Substitutions in an antibody Fv against MsgA

The target is the virulence protein MsgA from Enterobacteriaceae: MFVELVYDKRNVDGLVGAREIILAELTKRVHQIFPDAEVRVKPMQANGLNSDASKSDREKLNRMLEEMFEDANMWLVND

The starting Fv has heavy (HC) and light (LC) chains, each numbered sequentially: VH: QVQLVQSGAEVKKPGASVKVSCKAFGYIFMFGYIHWVRQAPGQGLEWVGWIEPFFDRTNYAQKFQGRVTMTRDTSISTAYMELSRLRSDDTAVYYCARSRKRRGGIDIWGQGTMVTVSS VL: DIQMTQSPSSVSASVGDRVTIACRASESISNKLNWYQQRPGKAPQLLIYAASKLQSGVPSRFSGSGSGTDFTLTINSLQPEDFATYYCQQSYRDPSTFGGGTKLEIK

Modelled complex:
Amino acid sequence: MFVELVYDKRNVDGLVGAREIILAELTKRVHQIFPDAEVRVKPMQANGLNSDASKSDREKLNRMLEEMFEDANMWLVND
Amino acid sequence: QVQLVQSGAEVKKPGASVKVSCKAFGYIFMFGYIHWVRQAPGQGLEWVGWIEPFFDRTNYAQKFQGRVTMTRDTSISTAYMELSRLRSDDTAVYYCARSRKRRGGIDIWGQGTMVTVSS
Amino acid sequence: DIQMTQSPSSVSASVGDRVTIACRASESISNKLNWYQQRPGKAPQLLIYAASKLQSGVPSRFSGSGSGTDFTLTINSLQPEDFATYYCQQSYRDPSTFGGGTKLEIK
């Protein structure tokens, strides 16, 4: 299984190291449900989720993404 | 000091469109949900919909589907609500407001924008 | 759509009184019930979220209870600044819906 988050880089303009921060958090959260998944992030000018996951597993990933970004003030920051 | 600041009052004729802006200050705009809620004079609160700014996802109350469009520009931390084919019963104060979670409380409210639709 | 029925529609009370406001959902909304205060000419302000959790900066004389379909806002020892309109709101399922409001007036 692979999981690739495509995110609009303009949404994190001004956050140093945003790609690495997003990759680390996404990897942590994906591995809690799919420990062996390959996790990638791709900063672009679009949003999307690319995966070879089944429909039911994509639903799990989408719920995880919703929760992840609802908590973004706790992890998507520079201290 | 977290705040949402809305554009000024609008007077429109039936059949026209209105676009209200909502600029965020003091927090990272792409986090959370921007709701739009309206209140007709002397009436209660009515939810119009939300936009999620990071992924540019929207959901509208069925009553407004096809007449409302919610957009945002993350480079200027601003959300927009456009309501088309206006009619007199669209006269209301329109609030933008933030929730951190889709199913959470709405903790930050804009000051409201009066939209008056009269012939 | 989930209908929110709020009662009473208005209440007259004195400073120092205890007031309760009821909100009923047409189907279970778990604890996804929020309470707002709106003073005349002002935007609503969040008081209570998740049925019973006090928003930061809100006085402890406000409390919320309930789950499922039946919810209550309680204001202990009313203060002059508490005379306003109160709304419940379910955030369980889109479209989000509000109760009709309760106007709290000075006696």
């Amino acid at each position: 299984m692979f999981v690739e988050l495509v995110y609009d880089k303009r949404n994190v303009d001004g956050l140093v190291g945003a790609r690495e921060i997003i990759l680390a958090e996404l990897t942590k959260r994906v591995h809690q449900i799919f420990p062996d998944a390959e996790v990638r992030v791709k900063p672009m000018q679009a949003n999307g989720l690319n995966s070879d996951a089944s429909k039911s597993d994509r639903e799990k990933l989408n719920r995880m993404l919703e929760e992840m970004f609802e908590d973004a003030n706790m992890w998507l920051v520079n201290d | 000091q977290v705040q949402l600041v809305q554009s000024g009052a609008e007077v429109k004729k039936p059949g026209a469109s209105v676009k209200v802006s909502c600029k965020a200050f003091g927090y990272i705009f792409m986090f959370g949900y921007i709701h739009w809620v309206r209140q007709a004079p002397g009436q209660g609160l009515e939810w119009v919909g939300w936009i999620e700014p990071f992924f540019d996802r929207t959901n509208y109350a069925q009553k407004f589907q096809g007449r409302v469009t919610m957009t945002r520009d993350t480079s200027i931390s601003t959300a927009y609500m456009e309501l088309s084919r206006l009619r007199s019963d669209d006269t209301a104060v329109y609030y933008c407001a933030r929730s951190r979670k889709r199913r959470g409380g709405i903790d930050i409210w804009g000051q409201g924008t009066m939209v008056t639709v009269s012939s | 759509d989930i209908q929110m029925t709020q009662s009473p529609s208005s209440v007259s009370a004195s400073v120092g009184d205890r007031v309760t406001i009821a909100c009923r959902a047409s189907e279970s909304i778990s604890n996804k019930l929020n309470w707002y205060q709106q003073r005349p000419g002002k935007a609503p302000q969040l008081l209570i979220y998740a049925a019973s959790k006090l928003q930061s900066g809100v006085p402890s004389r406000f409390s919320g209870s309930g789950s499922g379909t039946d919810f209550t806002l309680t204001i202990n020892s009313l203060q002059p600044e508490d005379f306003a309109t109160y709304y419940c709101q379910q955030s369980y399922r889109d479209p989000s819906t509000f109760g009709g409001g309760t106007k709290l007036e000075i006696k």

Nothing here has been tested experimentally; structures and outcomes alike are a model's predictions.

Does HC Phe31Met + HC Phe55Tyr leave the predicted affinity intact? HC Phe31, in CDR-H1, rests against target Ala72, Asn73 and Leu76, while HC Phe55, in CDR-H2, meets target Leu5, Asn47 and Phe69. No, predicted affinity drops far below that of the start. No reliable complex emerges. Losing one ring or adding a hydroxyl to the other could disturb these largely nonpolar contacts.

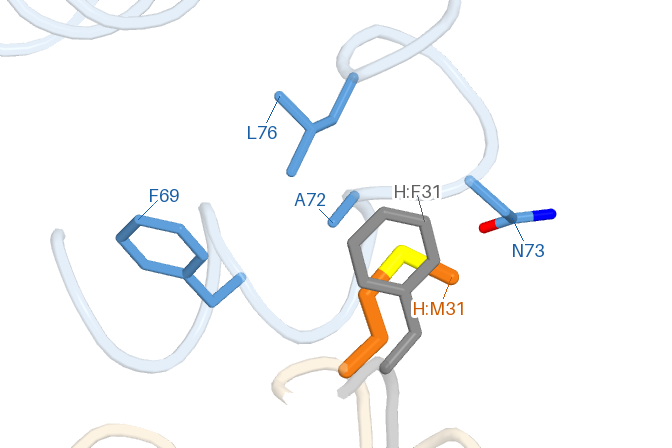
HC Phe31Met, with the old side chain gray, the new one orange, and target Phe69, Ala72, Asn73 and Leu76 blue. The close-ups each come from a single predicted structure, whose polar contacts are dashed; some don't hold up in repeat predictions, and the text doesn't count them.

Will the modelled target be bound less tightly after HC Pro53Ala + HC Phe55Ser? HC Pro53, in CDR-H2, only grazes target Asn11, whereas HC Phe55 leans on target Leu5, Asn47 and Phe69. Yes, far less tightly than by the starting design, the model predicts. The binder's placement becomes uncertain, and either a looser loop or the missing ring might be responsible.

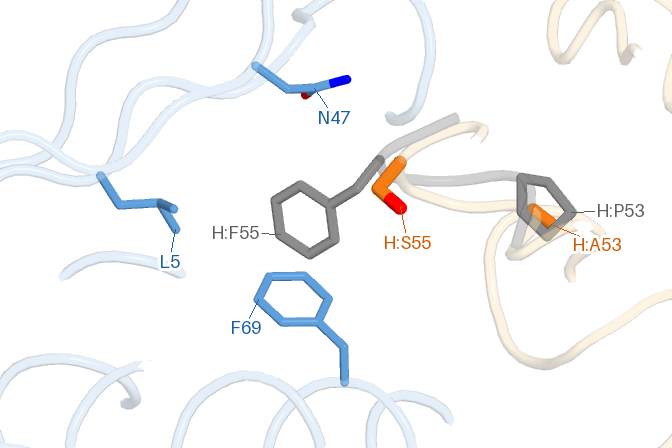
HC Pro53Ala + HC Phe55Ser, overlaid on the earlier pose, with target Leu5, Asn47 and Phe69.

Does HC Phe55Glu, replacing that same ring beside target Leu5 and Phe69, strengthen predicted binding? No, computed binding gets much weaker. The new contacts cannot be trusted, but a carboxylate is probably costly to bury among hydrophobic side chains.

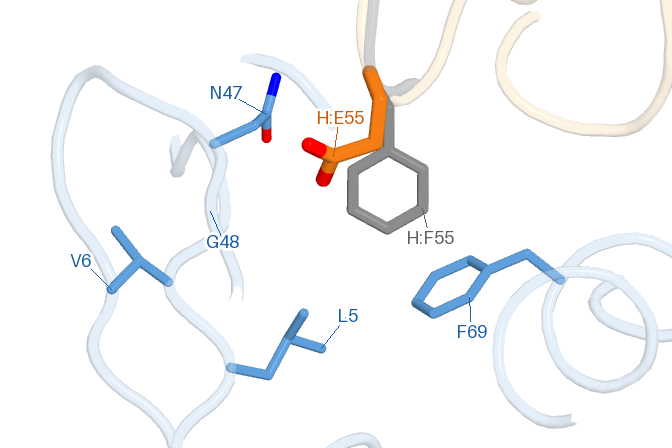
HC Phe55Glu, overlaid on the earlier pose, with target Leu5, Val6, Asn47, Gly48 and Phe69.

Is HC Phe55Ser alone, at the same contact with target Leu5, Asn47 and Phe69, tolerated without loss of predicted affinity? No, much of it is lost in the model, which finds no convincing arrangement. Serine is likely too small and polar for this patch. It suffices for a large loss, so the second trial tells us little about HC Pro53Ala.

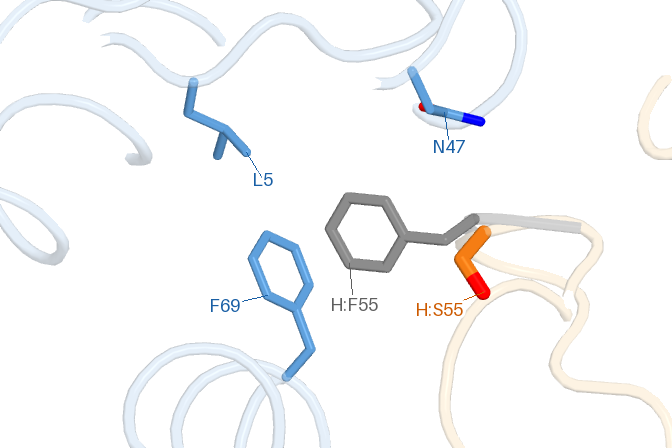
HC Phe55Ser, overlaid on the earlier pose, with target Leu5, Asn47 and Phe69.

Does HC Phe55Leu + HC Arg100Gln render the modelled binder less effective? Besides the ring next to target Phe69, this replaces a CDR-H3 arginine that hydrogen-bonds to target Asn73. Yes, it is predicted to be far less effective. Its position is unresolved. Hydrophobicity without a ring may not be enough at HC 55, although the pairing leaves that open.

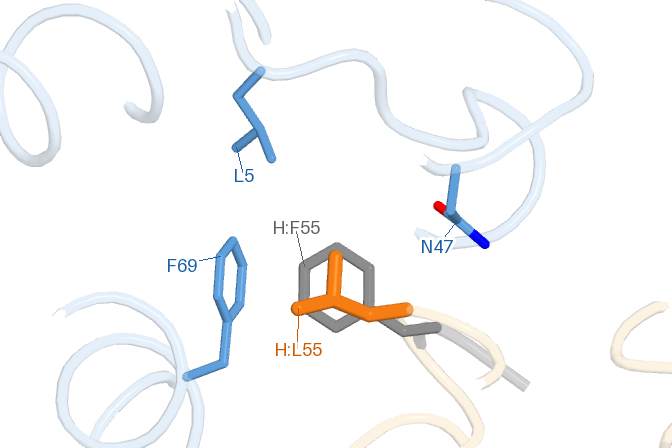
HC Phe55Leu with target Leu5, Asn47 and Phe69.

Now, HC Phe54Met + HC Arg100Thr: good idea or bad idea for predicted binding? HC Phe54, in CDR-H2, nestles among target Tyr7, Asn11, Val12 and Phe69, its backbone hydrogen-bonding to target Asn11 and Asn47; HC Arg100 bonds to target Asn73. Bad idea; computed binding drops steeply, and the start remains the running best. Without a dependable structure, we can only suspect the lost ring, the arginine's hydrogen bond, or both.

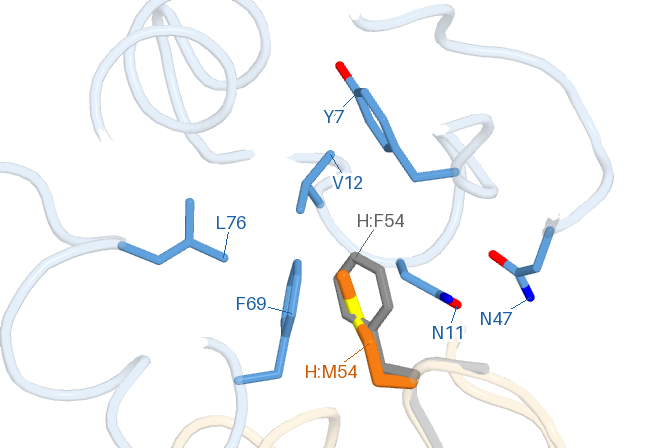
HC Phe54Met, overlaid on the earlier pose, with target residues including Tyr7, Asn11, Val12 and Phe69.

Does HC Pro53Thr, at the proline that brushes target Asn11, leave predicted affinity intact? No, predicted affinity actually increases greatly, and this becomes the running best. The threonine hardly reaches target Asn47, but the binder shifts. HC Ile28 gains target Val12, and HC Met30 gains target Tyr7 and a backbone hydrogen bond to target Asn11. Meanwhile HC Phe31 releases target Asn73, and HC Tyr33 releases target Glu70. Replacing proline may let the loops settle more favorably.

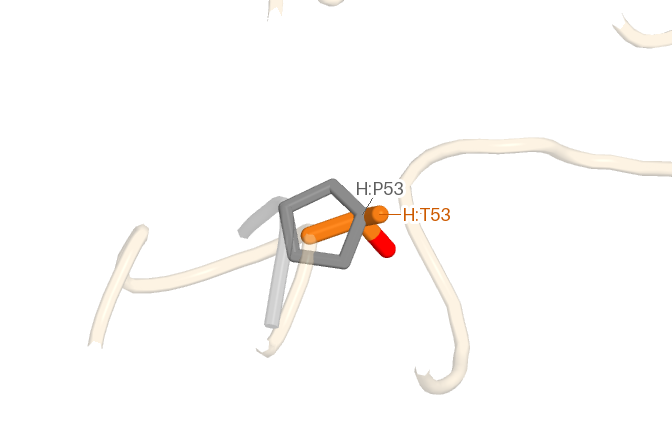
HC Pro53Thr, with the old binder overlaid on the new pose.

Will the modelled target be bound less tightly after HC Thr53Ala + HC Arg57Thr? These CDR-H2 residues just skim target Asn47 and Asn62, respectively. Yes, it is predicted to be held far less tightly than by the running best. No trustworthy complex results, and such faint original contacts do not explain the loss.

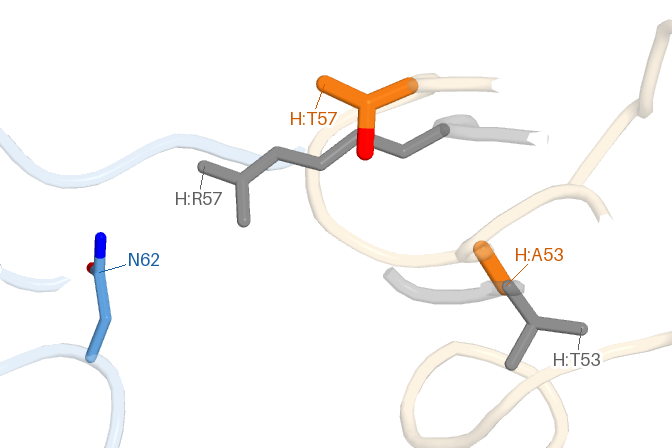
HC Thr53Ala + HC Arg57Thr with target Asn62.

Does HC Ile28Asn strengthen predicted binding? This CDR-H1 isoleucine lies against target Asn11 and Val12. No, computed binding gets weaker. The asparagine finds no lasting partner, and HC Met30 loses its Tyr7 contact and Asn11 hydrogen bond on the target, although HC Tyr33 recovers target Glu70. A nonpolar side chain probably helps hold this loop down.

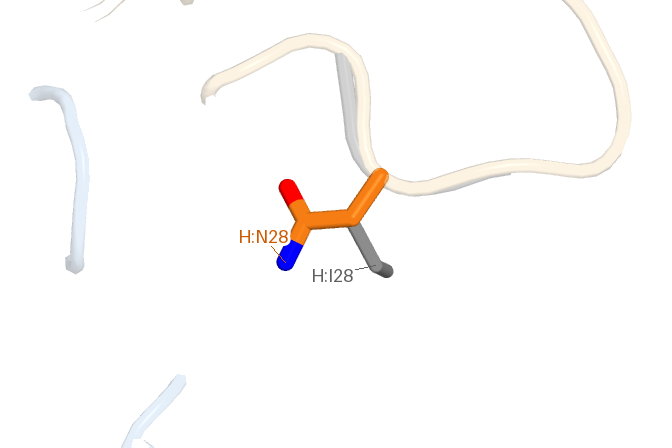
HC Ile28Asn, with the old binder overlaid on the new pose.

Is HC Phe31Gln + HC Tyr33Lys tolerated without loss of predicted affinity? HC Phe31 now sits against target Phe69, Ala72 and Trp75, while HC Tyr33, also in CDR-H1, grazes target Glu66. No, the computed loss is large, and the binder cannot be placed reliably. Glutamine seems a poor match for that aromatic patch, but the lysine may share the blame.

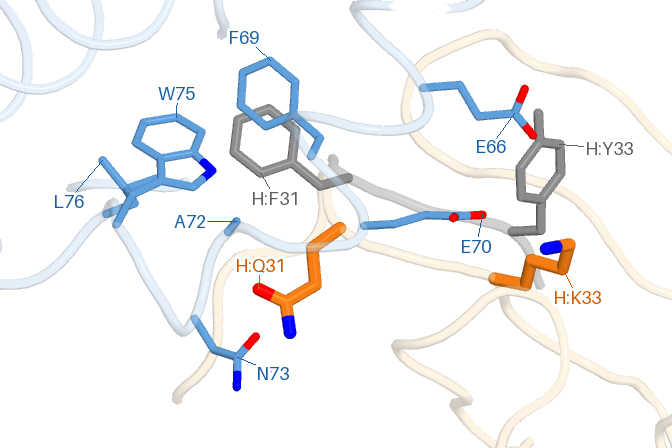
HC Phe31Gln + HC Tyr33Lys with target residues including Glu66, Phe69, Ala72 and Trp75.

Does HC Arg100Gln + LC Lys53Ser render the modelled binder less effective? HC Arg100 now only skims target Glu70 and Asn73, and LC Lys53, in CDR-L2, has no persistent target contact. No, it is predicted to be more effective, and both substitutions join the running best. The glutamine settles against target Asn73, HC Tyr33 hydrogen-bonds to target Glu70, and HC Lys101 forms a salt bridge with target Asp71. A shorter, neutral residue may seat this very basic loop better, though the LC change could contribute. In hindsight, HC Phe55Leu looks the likelier culprit in the fifth trial.

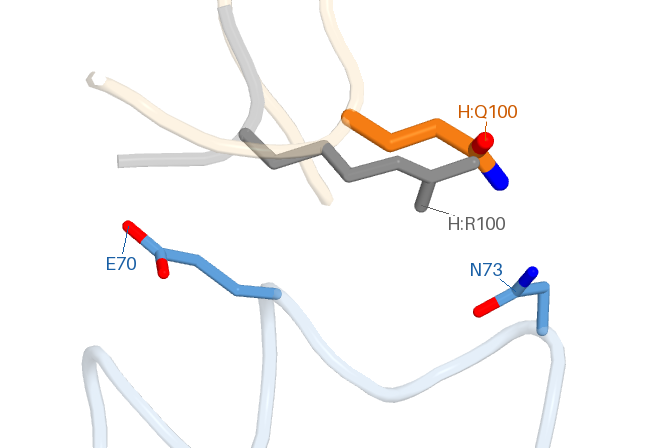
HC Arg100Gln with target Glu70 and Asn73.

So, HC Phe29Ile: good idea or bad idea for predicted binding? This CDR-H1 ring scarcely reaches target Asn11. Bad idea; computed binding drops sharply. Isoleucine does press against target Asn11, but the binder moves, parting HC Ile28 from target Val12 and Leu76, and HC Met30 from target Tyr7. The phenylalanine probably supports the loop from within.

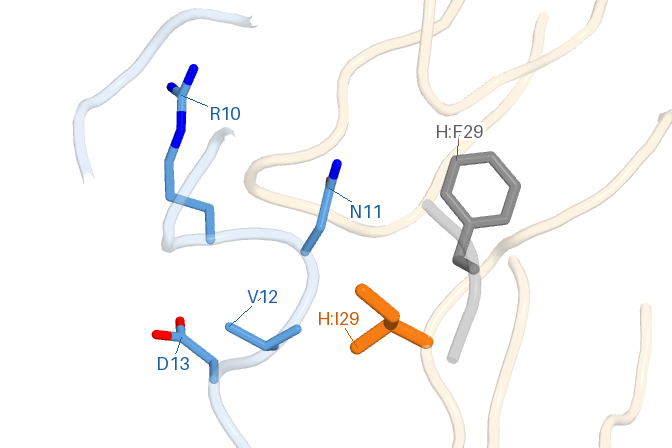
HC Phe29Ile, with the old binder overlaid on the new pose, beside target Arg10, Asn11, Val12 and Asp13.

Does HC Ile28Thr + HC Phe54Tyr leave predicted affinity intact? HC Ile28 touches target Val12 and Leu76, and HC Phe54 is surrounded by target Leu5, Tyr7, Asn47, Gly48 and Phe69. No, predicted affinity falls a long way, with no credible complex. Each substitution brings a hydroxyl into mostly nonpolar surroundings, and either might be costly.

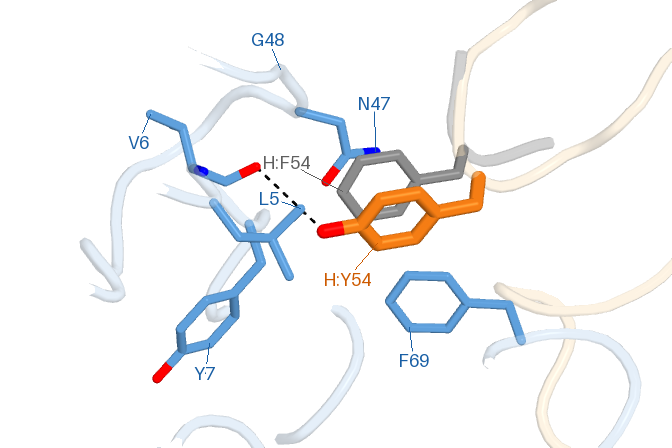
HC Phe54Tyr with target Leu5, Val6, Tyr7, Asn47, Gly48 and Phe69.

Will the modelled target be bound less tightly after HC Thr53Ala + HC Asp56Gly? HC Thr53 brushes target Asn47, and HC Asp56, in the same loop, has no stable target partner. No, more tightly according to the model, and this becomes the running best. Neither new residue holds the target, but a hydrogen bond to target Asn47 now comes from framework HC Thr74 instead of the HC Phe54 backbone. Glycine may ease the loop's turn, though its effect is not isolated. Since alanine is acceptable here, suspicion in the eighth trial moves toward HC Arg57Thr.

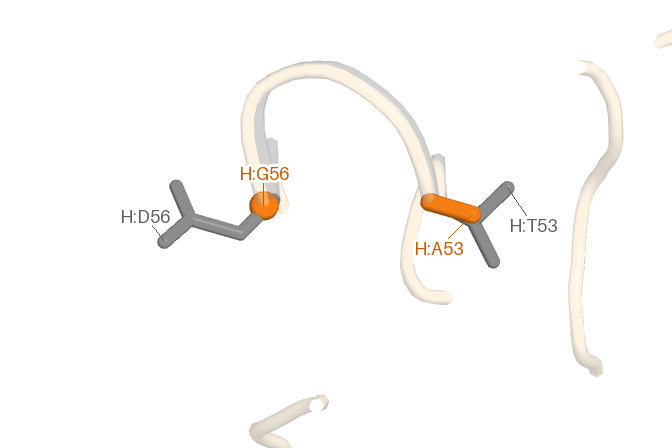
A close view of HC Thr53Ala + HC Asp56Gly.

Does HC Ile28Phe + HC Arg102Met strengthen predicted binding? HC Ile28 rests on target Val12 and Leu76; HC Arg102, in CDR-H3, makes a salt bridge with target Glu66 and a backbone hydrogen bond to target Glu70. No, computed binding gets much weaker. Phenylalanine keeps both contacts and adds target Leu15. Methionine keeps the backbone bond but loses the salt bridge, while HC Arg57 takes up target Glu66. HC Tyr33 also loses its bond to that glutamate, and HC Phe55 leaves target Leu49. The missing charge is a plausible cause, as is the bulkier ring.

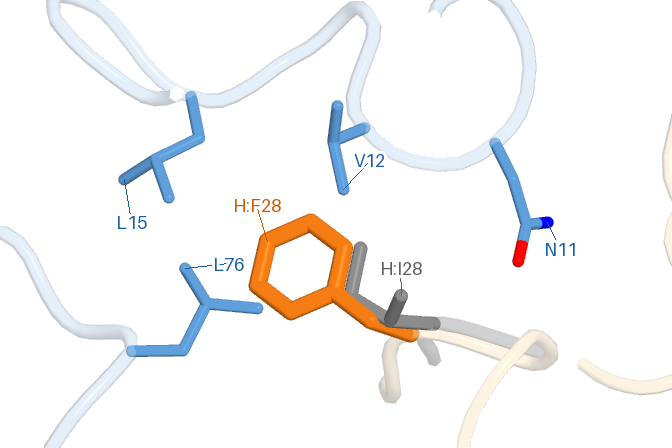
HC Ile28Phe with target Asn11, Val12, Leu15 and Leu76.

The best design overall comes from the fourteenth trial and is predicted to bind far better than the start. It carries HC Pro53Ala + HC Asp56Gly + HC Arg100Gln + LC Lys53Ser: VH: QVQLVQSGAEVKKPGASVKVSCKAFGYIFMFGYIHWVRQAPGQGLEWVGWIEAFFGRTNYAQKFQGRVTMTRDTSISTAYMELSRLRSDDTAVYYCARSQKRRGGIDIWGQGTMVTVSS VL: DIQMTQSPSSVSASVGDRVTIACRASESISNKLNWYQQRPGKAPQLLIYAASSLQSGVPSRFSGSGSGTDFTLTINSLQPEDFATYYCQQSYRDPSTFGGGTKLEIK

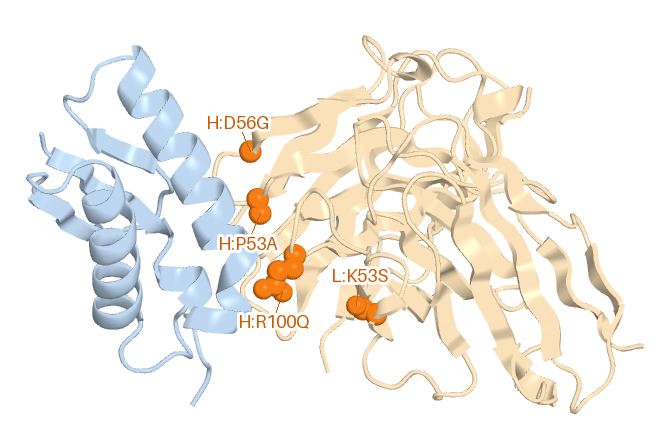
The whole final complex, with the target pale blue, the binder pale orange, and side chains that differ from the start as orange spheres.

What, then, does MsgA want from a binder? The predictions favor a hydrophobic heavy-chain core: HC Phe54 against target Leu5, Tyr7 and Phe69; HC Phe55 against target Gly48, Leu49 and Leu65; and HC Phe31 against target Phe69, Ala72, Trp75 and Leu76. Nonpolar HC Ile28 and HC Met30 extend that surface. Alongside it, HC Tyr33 and the positively charged HC Lys101 and HC Arg102 engage the target's helical Glu66, Glu70 and Asp71, while neutral HC Gln100 meets target Asn73. Small polar framework residues, HC Thr74, HC Ser75 and HC Ser77, add hydrogen bonds around target Asp8 and Asn11.

Behind those contacts, the predictions favor keeping HC Phe29, and prefer threonine at HC 53, or alanine paired with HC Gly56, to proline. They disfavor serine or glutamate at HC 55 and asparagine at HC 28. Replacing HC Phe31, HC Phe54, HC Arg57 or HC Arg102 also looks risky, though that evidence comes only from paired substitutions.